# Design review: a minibinder for adenylosuccinate lyase

The target is adenylosuccinate lyase from Lactobacillales, an enzyme of purine biosynthesis, and the sequence may cover only one domain.

Target: MLERYSRPEMQQIWSLQNQYQSWLEVEVLACQAWSKVGEVPEADALKITENASFTTERVQELEKVTKHDVVAFTRAVSESLGAERKWVHFGLTSTDVVDYSSGLSFKASRRRFTGRFKRVISNY

Starting binder, 64 residues: GPSAIMRAAVLAYAVLSGNFKYFGYESAEEVRKDLEEIYEKSEGRDKKIAKKALKILEESIKNQ

Computed backbone of the complex, before any changes:
């Protein structure tokens, strides 16, 4: 029953999953950073780091209600957590998540990038 | 773009974790300059957060 998926459909699903995974990495990084400066409790940041998750299907389902992709994503992630979910997306905007996940915003305004973009999120 | 204070926190953590090059910086000194600017322009609670970020960064550099 699974042999019927088209190649373009599977590529789109995997691309979307990769996008959401990059967004998750930014959200988790933000919580960790806030914890180091004392704005998010360390125990909560640890729970988020260890447990925050999503499924692509759930994000897509929520987007039908929210009409906003990042909002749907953060809601899906929050569903995987307990009380610490209040720190998901703390201090961020939807634009921050999109820009940070692409690696374009931290240093890009300096016009000093001379080579490869720092868009390889897998290293953190 | 990201809030200045969020950027300060992330950059301090990037130096602490040894990952500042992934954010486009060539040295921890470049990071320090950005954090100092954020601190100078910040007020109230934001300035306190920026000061903590600078402290984390300074400790990270000293321990390298």
């Amino acid at each position: 029953m699974l042999e019927r998926y088209s190649r373009p459909e599977m590529q789109q699903i995997w691309s979307l999953q990769n996008q959401y995974q990059s967004w998750l990495e930014v959200e988790v990084l933000a919580c960790q950073a806030w914890s180091k400066v004392g704005e998010v409790p360390e125990a909560d940041a640890l729970k988020i780091t260890e447990n925050a998750s999503f499924t692509t299907e759930r994000v897509q389902e929520l987007e039908k209600v929210t009409k906003h992709d990042v909002v749907a994503f953060t809601r899906a992630v929050s569903e995987s957590l307990g009380a610490e979910r209040k720190w998901v997306h703390f201090g961020l905007t939807s634009t921050d998540v999109v820009d940070y996940s692409s690696g374009l915003s931290f240093k890009a305004s300096r016009r000093r990038f001379t080579g490869r973009f720092k868009r390889v999120i897998s290293n953190y | 773009g990201p809030s200045a204070i969020m950027r300060a926190a992330v950059l301090a953590y990037a130096v602490l974790s040894g990952n500042f090059k992934y954010f486009g910086y060539e040295s921890a000194e470049e990071v320090r300059k950005d954090l100092e600017e954020i601190y100078e322009k910040s007020e109230g609670r934001d300035k306190k957060i920026a000061k903590k970020a600078l402290k984390i960064l300074e400790e990270s550099i000293k321990n390298q």

The target's site combines a helical stretch from L29 to V37, the loop residue E39, and residues between F90 and K107. Every structure and outcome here comes from prediction, and no affinity has been measured. Each mutant is built on, and compared with, the best design so far, called the template. All mutations are in the binder.

## K52->W

K52, in helix 4, rests against target V37. In the predictions, K52->W appears to compromise binding severely. No reliable pose emerges, perhaps because a rigid indole fits poorly where a flexible lysine lay.

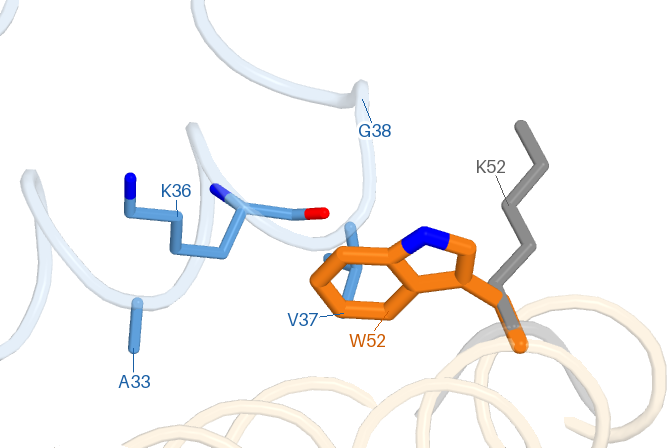
K52->W, overlaid on the template's pose near target K36 and V37, with the old side chain gray, the new one orange and target residues blue. Dashes in these pictures mark polar contacts in a single prediction; the text goes by what most predictions agree on, which may be fewer bonds.

## M6->L, G24->R, Y25->F

M6, in helix 1, contacts target A30, W34, L92 and Y100. In a loop, G24 grazes target K107 and Y25 lies against it. Under this variant, the modelled interaction is disfavoured. The placement becomes uncertain. Losing glycine's flexibility or tyrosine's hydroxyl could matter, but no mutation is isolated.

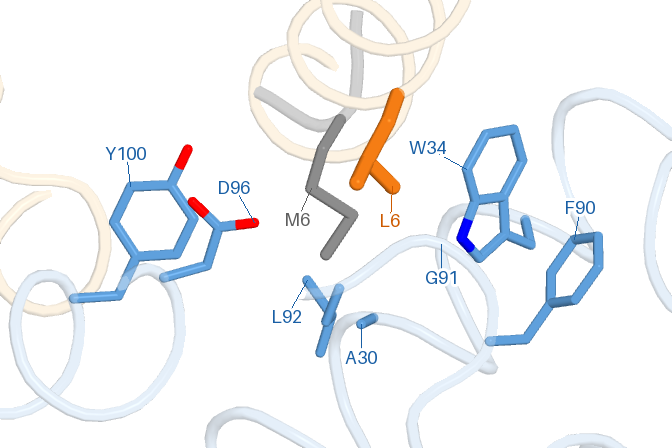
M6->L among target A30, W34, L92 and Y100.

## Y22->K

Y22, in helix 2, has no lasting contact with the target. With Y22->K introduced, predicted affinity rises, and this mutant becomes the template. The lysine makes no lasting contact either, so the contacts leave the gain unexplained.

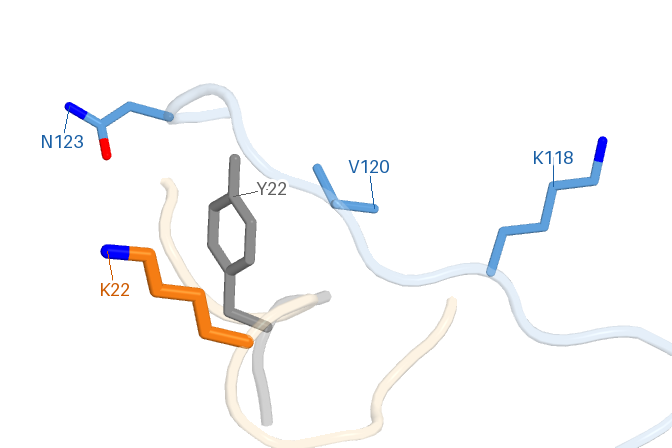
Y22->K, with target K118, V120 and N123.

## M6->F, K21->E, E26->K

M6 sits against target A30, W34 and L92. K21, in helix 2, is off the interface, and loop residue E26 brushes target Y124. Should the binder carry these mutations, its affinity is expected to fall. F6 keeps methionine's partners and adds target Y100 and F106, while E21 and K26 hold no contact. The ring may crowd the site, or the charge reversals may be responsible.

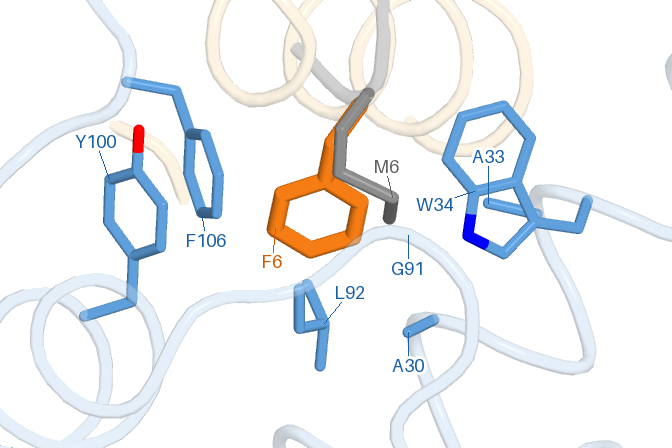
M6->F, with target A30, W34, L92, Y100 and F106.

## D34->P, K52->E

Binder D34, in helix 3, skims target K107 and A108, while K52 meets target V37. With both mutations, predicted binding weakens. E52 still reaches V37, but P34 loses touch, the pose moves, and binder R7 loses its hydrogen bond to the target's F106 backbone. Proline may distort the helix, though the glutamate could contribute.

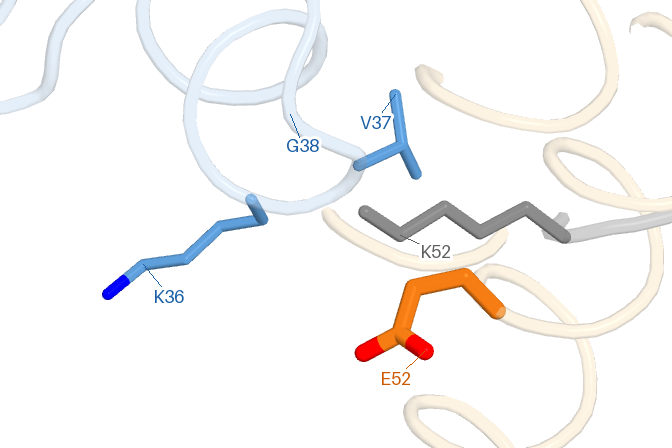
K52->E beside target K36, V37 and G38.

## F23->H, Y25->E, I56->G

F23, in helix 2, contacts target L29 and F106, and its backbone hydrogen-bonds to target S105. Y25 meets target K107, and I56, in helix 4, covers target K36 and V37. As modelled, the combination appears to compromise binding heavily. It has no dependable pose, plausibly because it strips nonpolar surface from both sides of the interface and puts glycine in a helix.

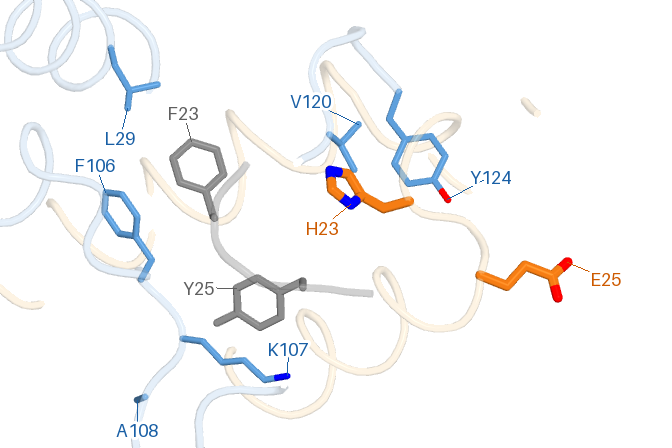
F23->H and Y25->E, overlaid on the template's pose near target L29, F106 and K107.

## I49->S

I49, in helix 4, lies against target V37 and E39. Under the I49->S variant, the predicted interaction is strongly disfavoured. The binder no longer settles convincingly on the target. This lone mutation suggests that a small, polar serine cannot replace isoleucine's hydrophobic cover of V37.

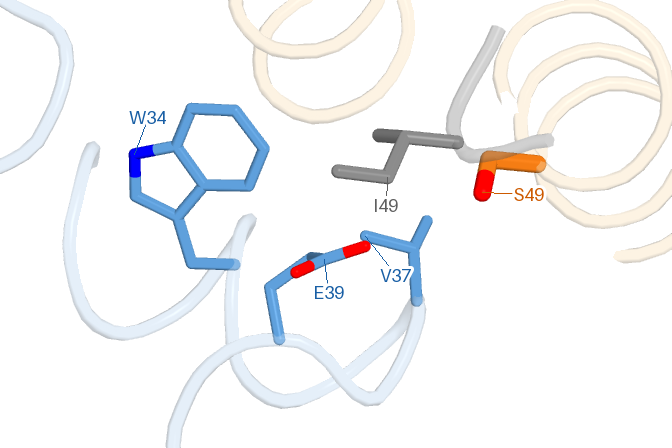
I49->S near target W34, V37 and E39.

## F23->M, R45->N, K52->L

F23 contacts target L29, F106 and S105. In helix 4, R45 forms a salt bridge with target E39, and K52 touches target V37. With these mutations introduced, computed affinity falls sharply. The binding mode is unresolved. Neutral asparagine cannot make the salt bridge, a possible cause among three simultaneous changes.

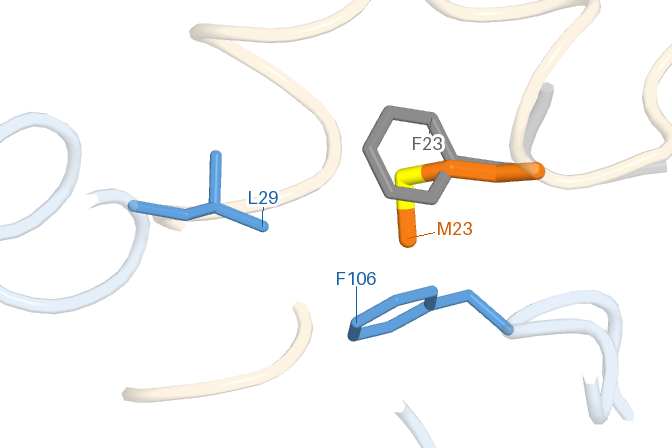
F23->M, overlaid on the template's pose beside target L29 and F106.

## E26->Y, R45->K

E26 only grazes target Y124, while R45 pairs with target E39. Should the binder carry both mutations, its predicted affinity will fall. Y26 finds no stable partner and K45 keeps the salt bridge, so the contacts offer little explanation. Arginine's broader hydrogen bonding may suit E39 better, or the cost may lie at position 26.

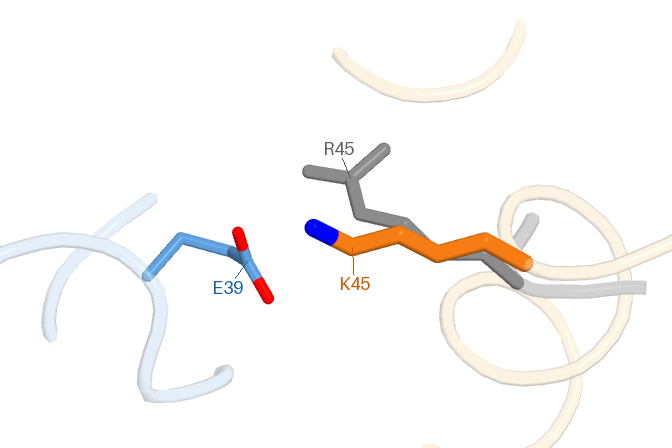
R45->K with target E39.

## M6->L, Y13->S, I49->M

M6 contacts target A30, W34 and L92, and I49 contacts target V37 and E39. Y13, in helix 1, spans target L29, Q32, A33 and K36, hydrogen-bonding to Q32. With these mutations, modelled binding weakens greatly. No trustworthy pose remains. Removing the broad tyrosine ring is a likely cause, although it is not tested alone.

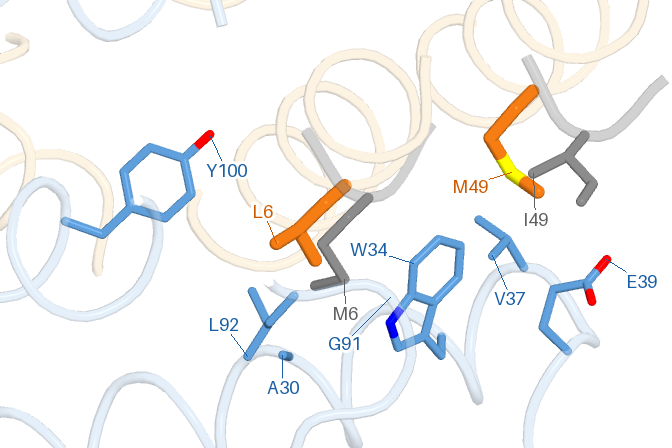
M6->L and I49->M, with target A30, W34, V37, E39 and L92.

## K21->R, E30->K, R45->F

K21 has no regular partner. E30, in helix 3, forms a salt bridge with target K107, as R45 does with target E39. By prediction, this set appears to compromise binding badly. The complex is poorly defined, probably because both charge pairs are removed and K30 would repel K107.

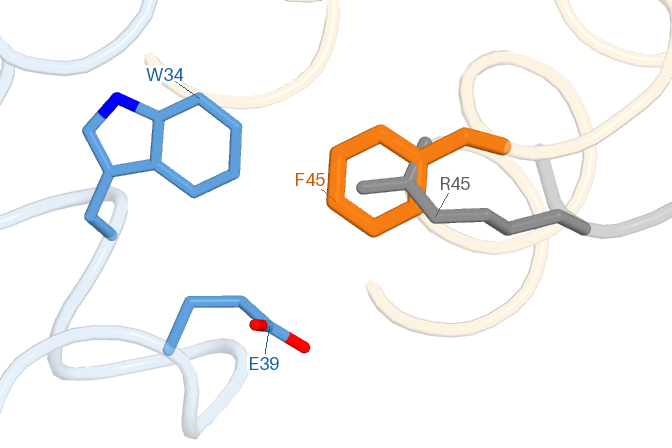
R45->F near target W34 and E39.

## M6->L, F23->L, S60->A

M6 sits on target A30, W34 and L92. F23 contacts target L29 and F106, with a backbone hydrogen bond to target S105. S60, in helix 4, is away from the interface. Under this variant, the predicted interaction is favoured, and all three mutations enter the template.

L6 keeps the same partners, and A60 stays out of contact. L23 gives up L29 and S105 but still lies against F106, now with a backbone-to-backbone hydrogen bond to it. The pose shifts, and Y13 loses its hydrogen bond to target Q32. Leucine at 23 may let the backbones pair, and alanine may steady helix 4, but neither can be credited alone. The earlier setbacks involving M6->L may therefore stem from its companions.

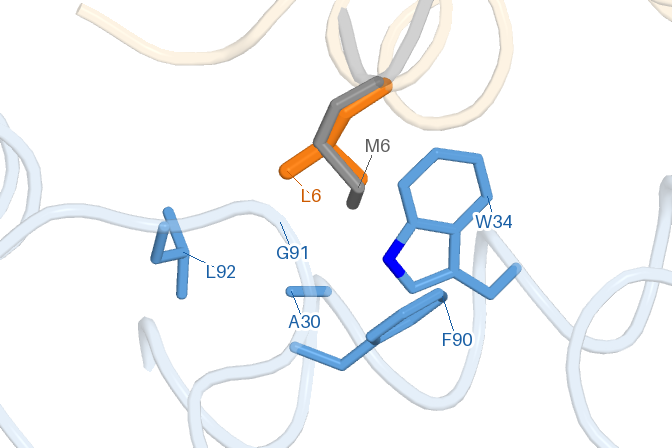
M6->L near target A30, W34 and L92, with the previous binder overlaid on the new pose.

## I5->V, V10->I

In helix 1, I5 touches target W34, and V10 touches target L29, A33 and F106. With both mutations introduced, predicted affinity rises, and the pair is carried forward. The partners are unchanged. One position loses a carbon and the other gains one, which may refine the fit while preserving branched, hydrophobic side chains.

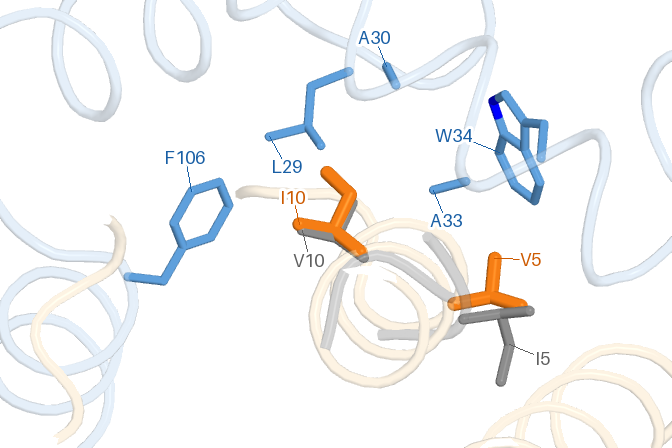
V10->I and I5->V against target L29, A33, W34 and F106.

## L23->F, Y25->Q, D34->Q

L23 contacts target F106 through side chain and backbone, Y25 lies on target F106 and K107, and binder D34 just reaches K107. Should the binder carry these mutations, its affinity is expected to fall steeply. The pose changes: F23 moves to target G103, and neither glutamine holds a contact. I10 loses target L29 and F106, and E30 loses its salt bridge. Since earlier templates tolerate F23, the loss of the Y25 ring is a reasonable, unproven suspect.

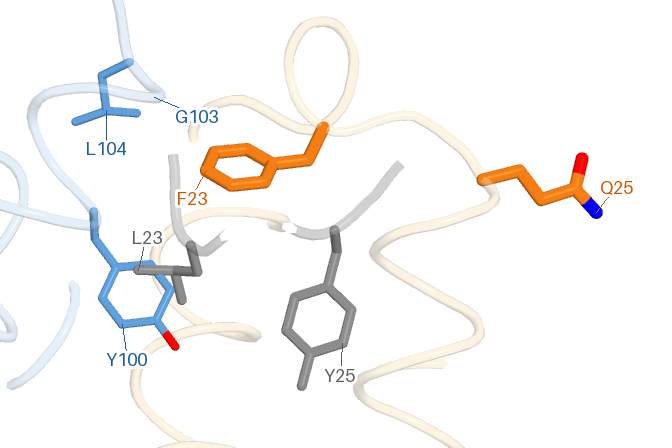
L23->F and Y25->Q near target Y100, G103 and L104, with the template overlaid on the new pose.

## S3->E, V5->I, I10->F

Loop residue S3 brushes target G91 and D96, V5 meets target W34, and I10 sits among target L29, A33 and F106. With these mutations, computed binding weakens drastically. The binder cannot be placed with confidence. Earlier templates accommodate I5, so likelier causes are crowding by F10 or repulsion between E3 and D96.

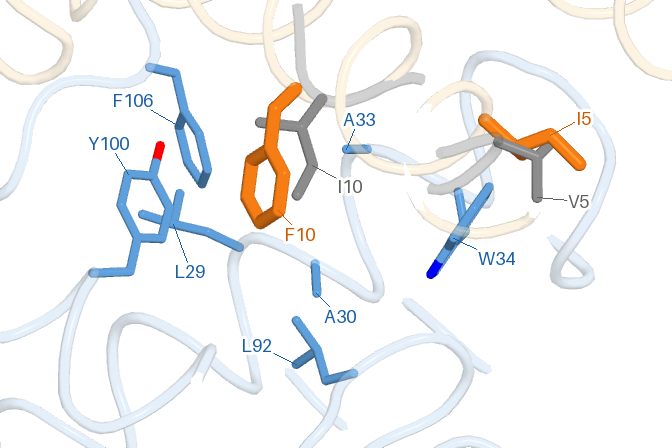
I10->F and V5->I, with target L29, A33, W34 and F106.

## A14->R

A14, in helix 1, makes no persistent target contact. In the model, A14->R appears to compromise binding severely. Yet R14 gains a contact with target L29, and L23 gains a backbone hydrogen bond to target S105. These additions do not explain the loss; a long, charged side chain may be costly beside a hydrophobic patch.

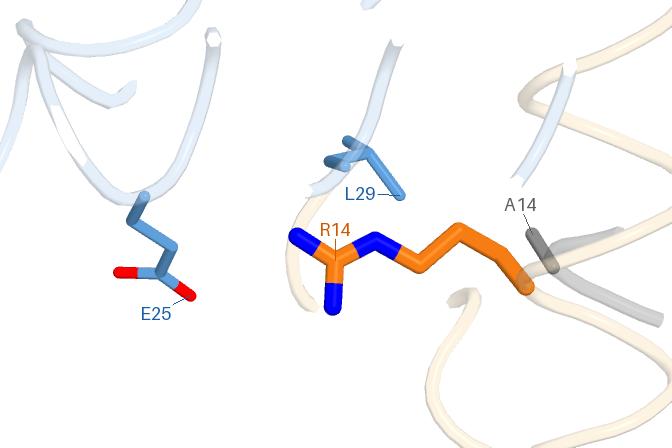
A14->R near target E25 and L29.

## A50->T

A50, in helix 4, has no steady partner on the target. Under the A50->T variant, the predicted interaction is essentially unaffected, and the template keeps alanine. Threonine also stays clear of the target, which probably explains the tolerance.

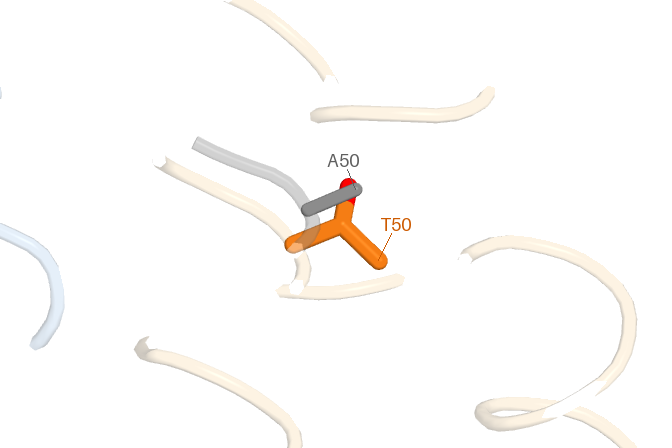
A50->T, with no target residue near enough to draw.

## I10->K, R45->N

I10 nestles among target L29, A33 and F106, and R45 pairs with target E39. With both mutations introduced, predicted affinity plunges. No credible pose is found. Burying a charge among nonpolar residues and removing a salt bridge could each account for this.

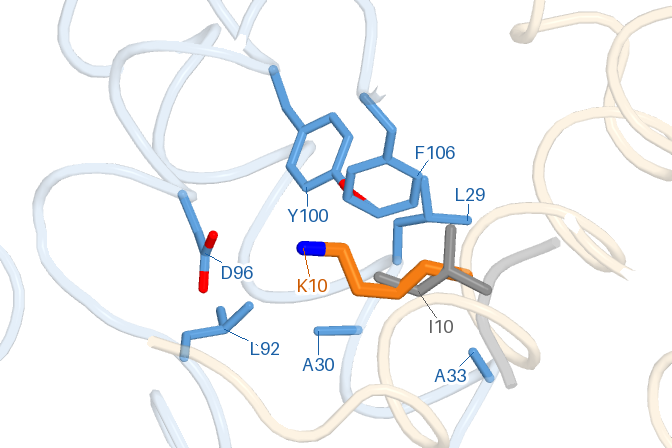
I10->K among target L29, A33 and F106.

## The final design

The best design carries I5->V, M6->L, V10->I, Y22->K, F23->L and S60->A. Its predicted binding is far better than the starting binder's, and its interface is modelled with confidence.

Final binder: GPSAVLRAAILAYAVLSGNFKKLGYESAEEVRKDLEEIYEKSEGRDKKIAKKALKILEEAIKNQ

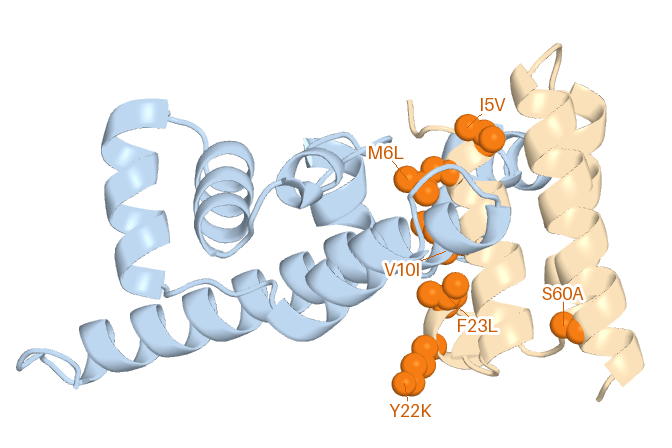
The final complex, with the target pale blue, the binder pale orange and side chains that differ from the start as orange spheres.

## What this target wants

The predictions favour aliphatic side chains on helix 1: V5 against target W34, L6 against target A30, W34, G91 and L92, A9 against target A33 and V37, and I10 among target L29, A33 and F106. The Y13 ring spans the target helix from L29 to K36, and L16 and I56 also cover target K36.

On one flank, the favoured design has L23 and aromatic Y25 against target F106, and acidic E30 paired with target K107. On the other, it has hydrophobic I49 on target V37 and basic R45 paired with target E39. Lysine at 22 is preferred to tyrosine, for no evident reason.

The clearest things to avoid, each predicted to be very costly alone, are serine at 49, tryptophan at 52 and arginine at 14. Combined mutations give less certain warnings against aromatics at 6 or 10, charge at 10, removing the rings at 13 or 25, proline or glycine in the helices, and breaking either salt bridge. The predictions favour close hydrophobic fit flanked by complementary charges, and extra contacts are no assurance of improvement.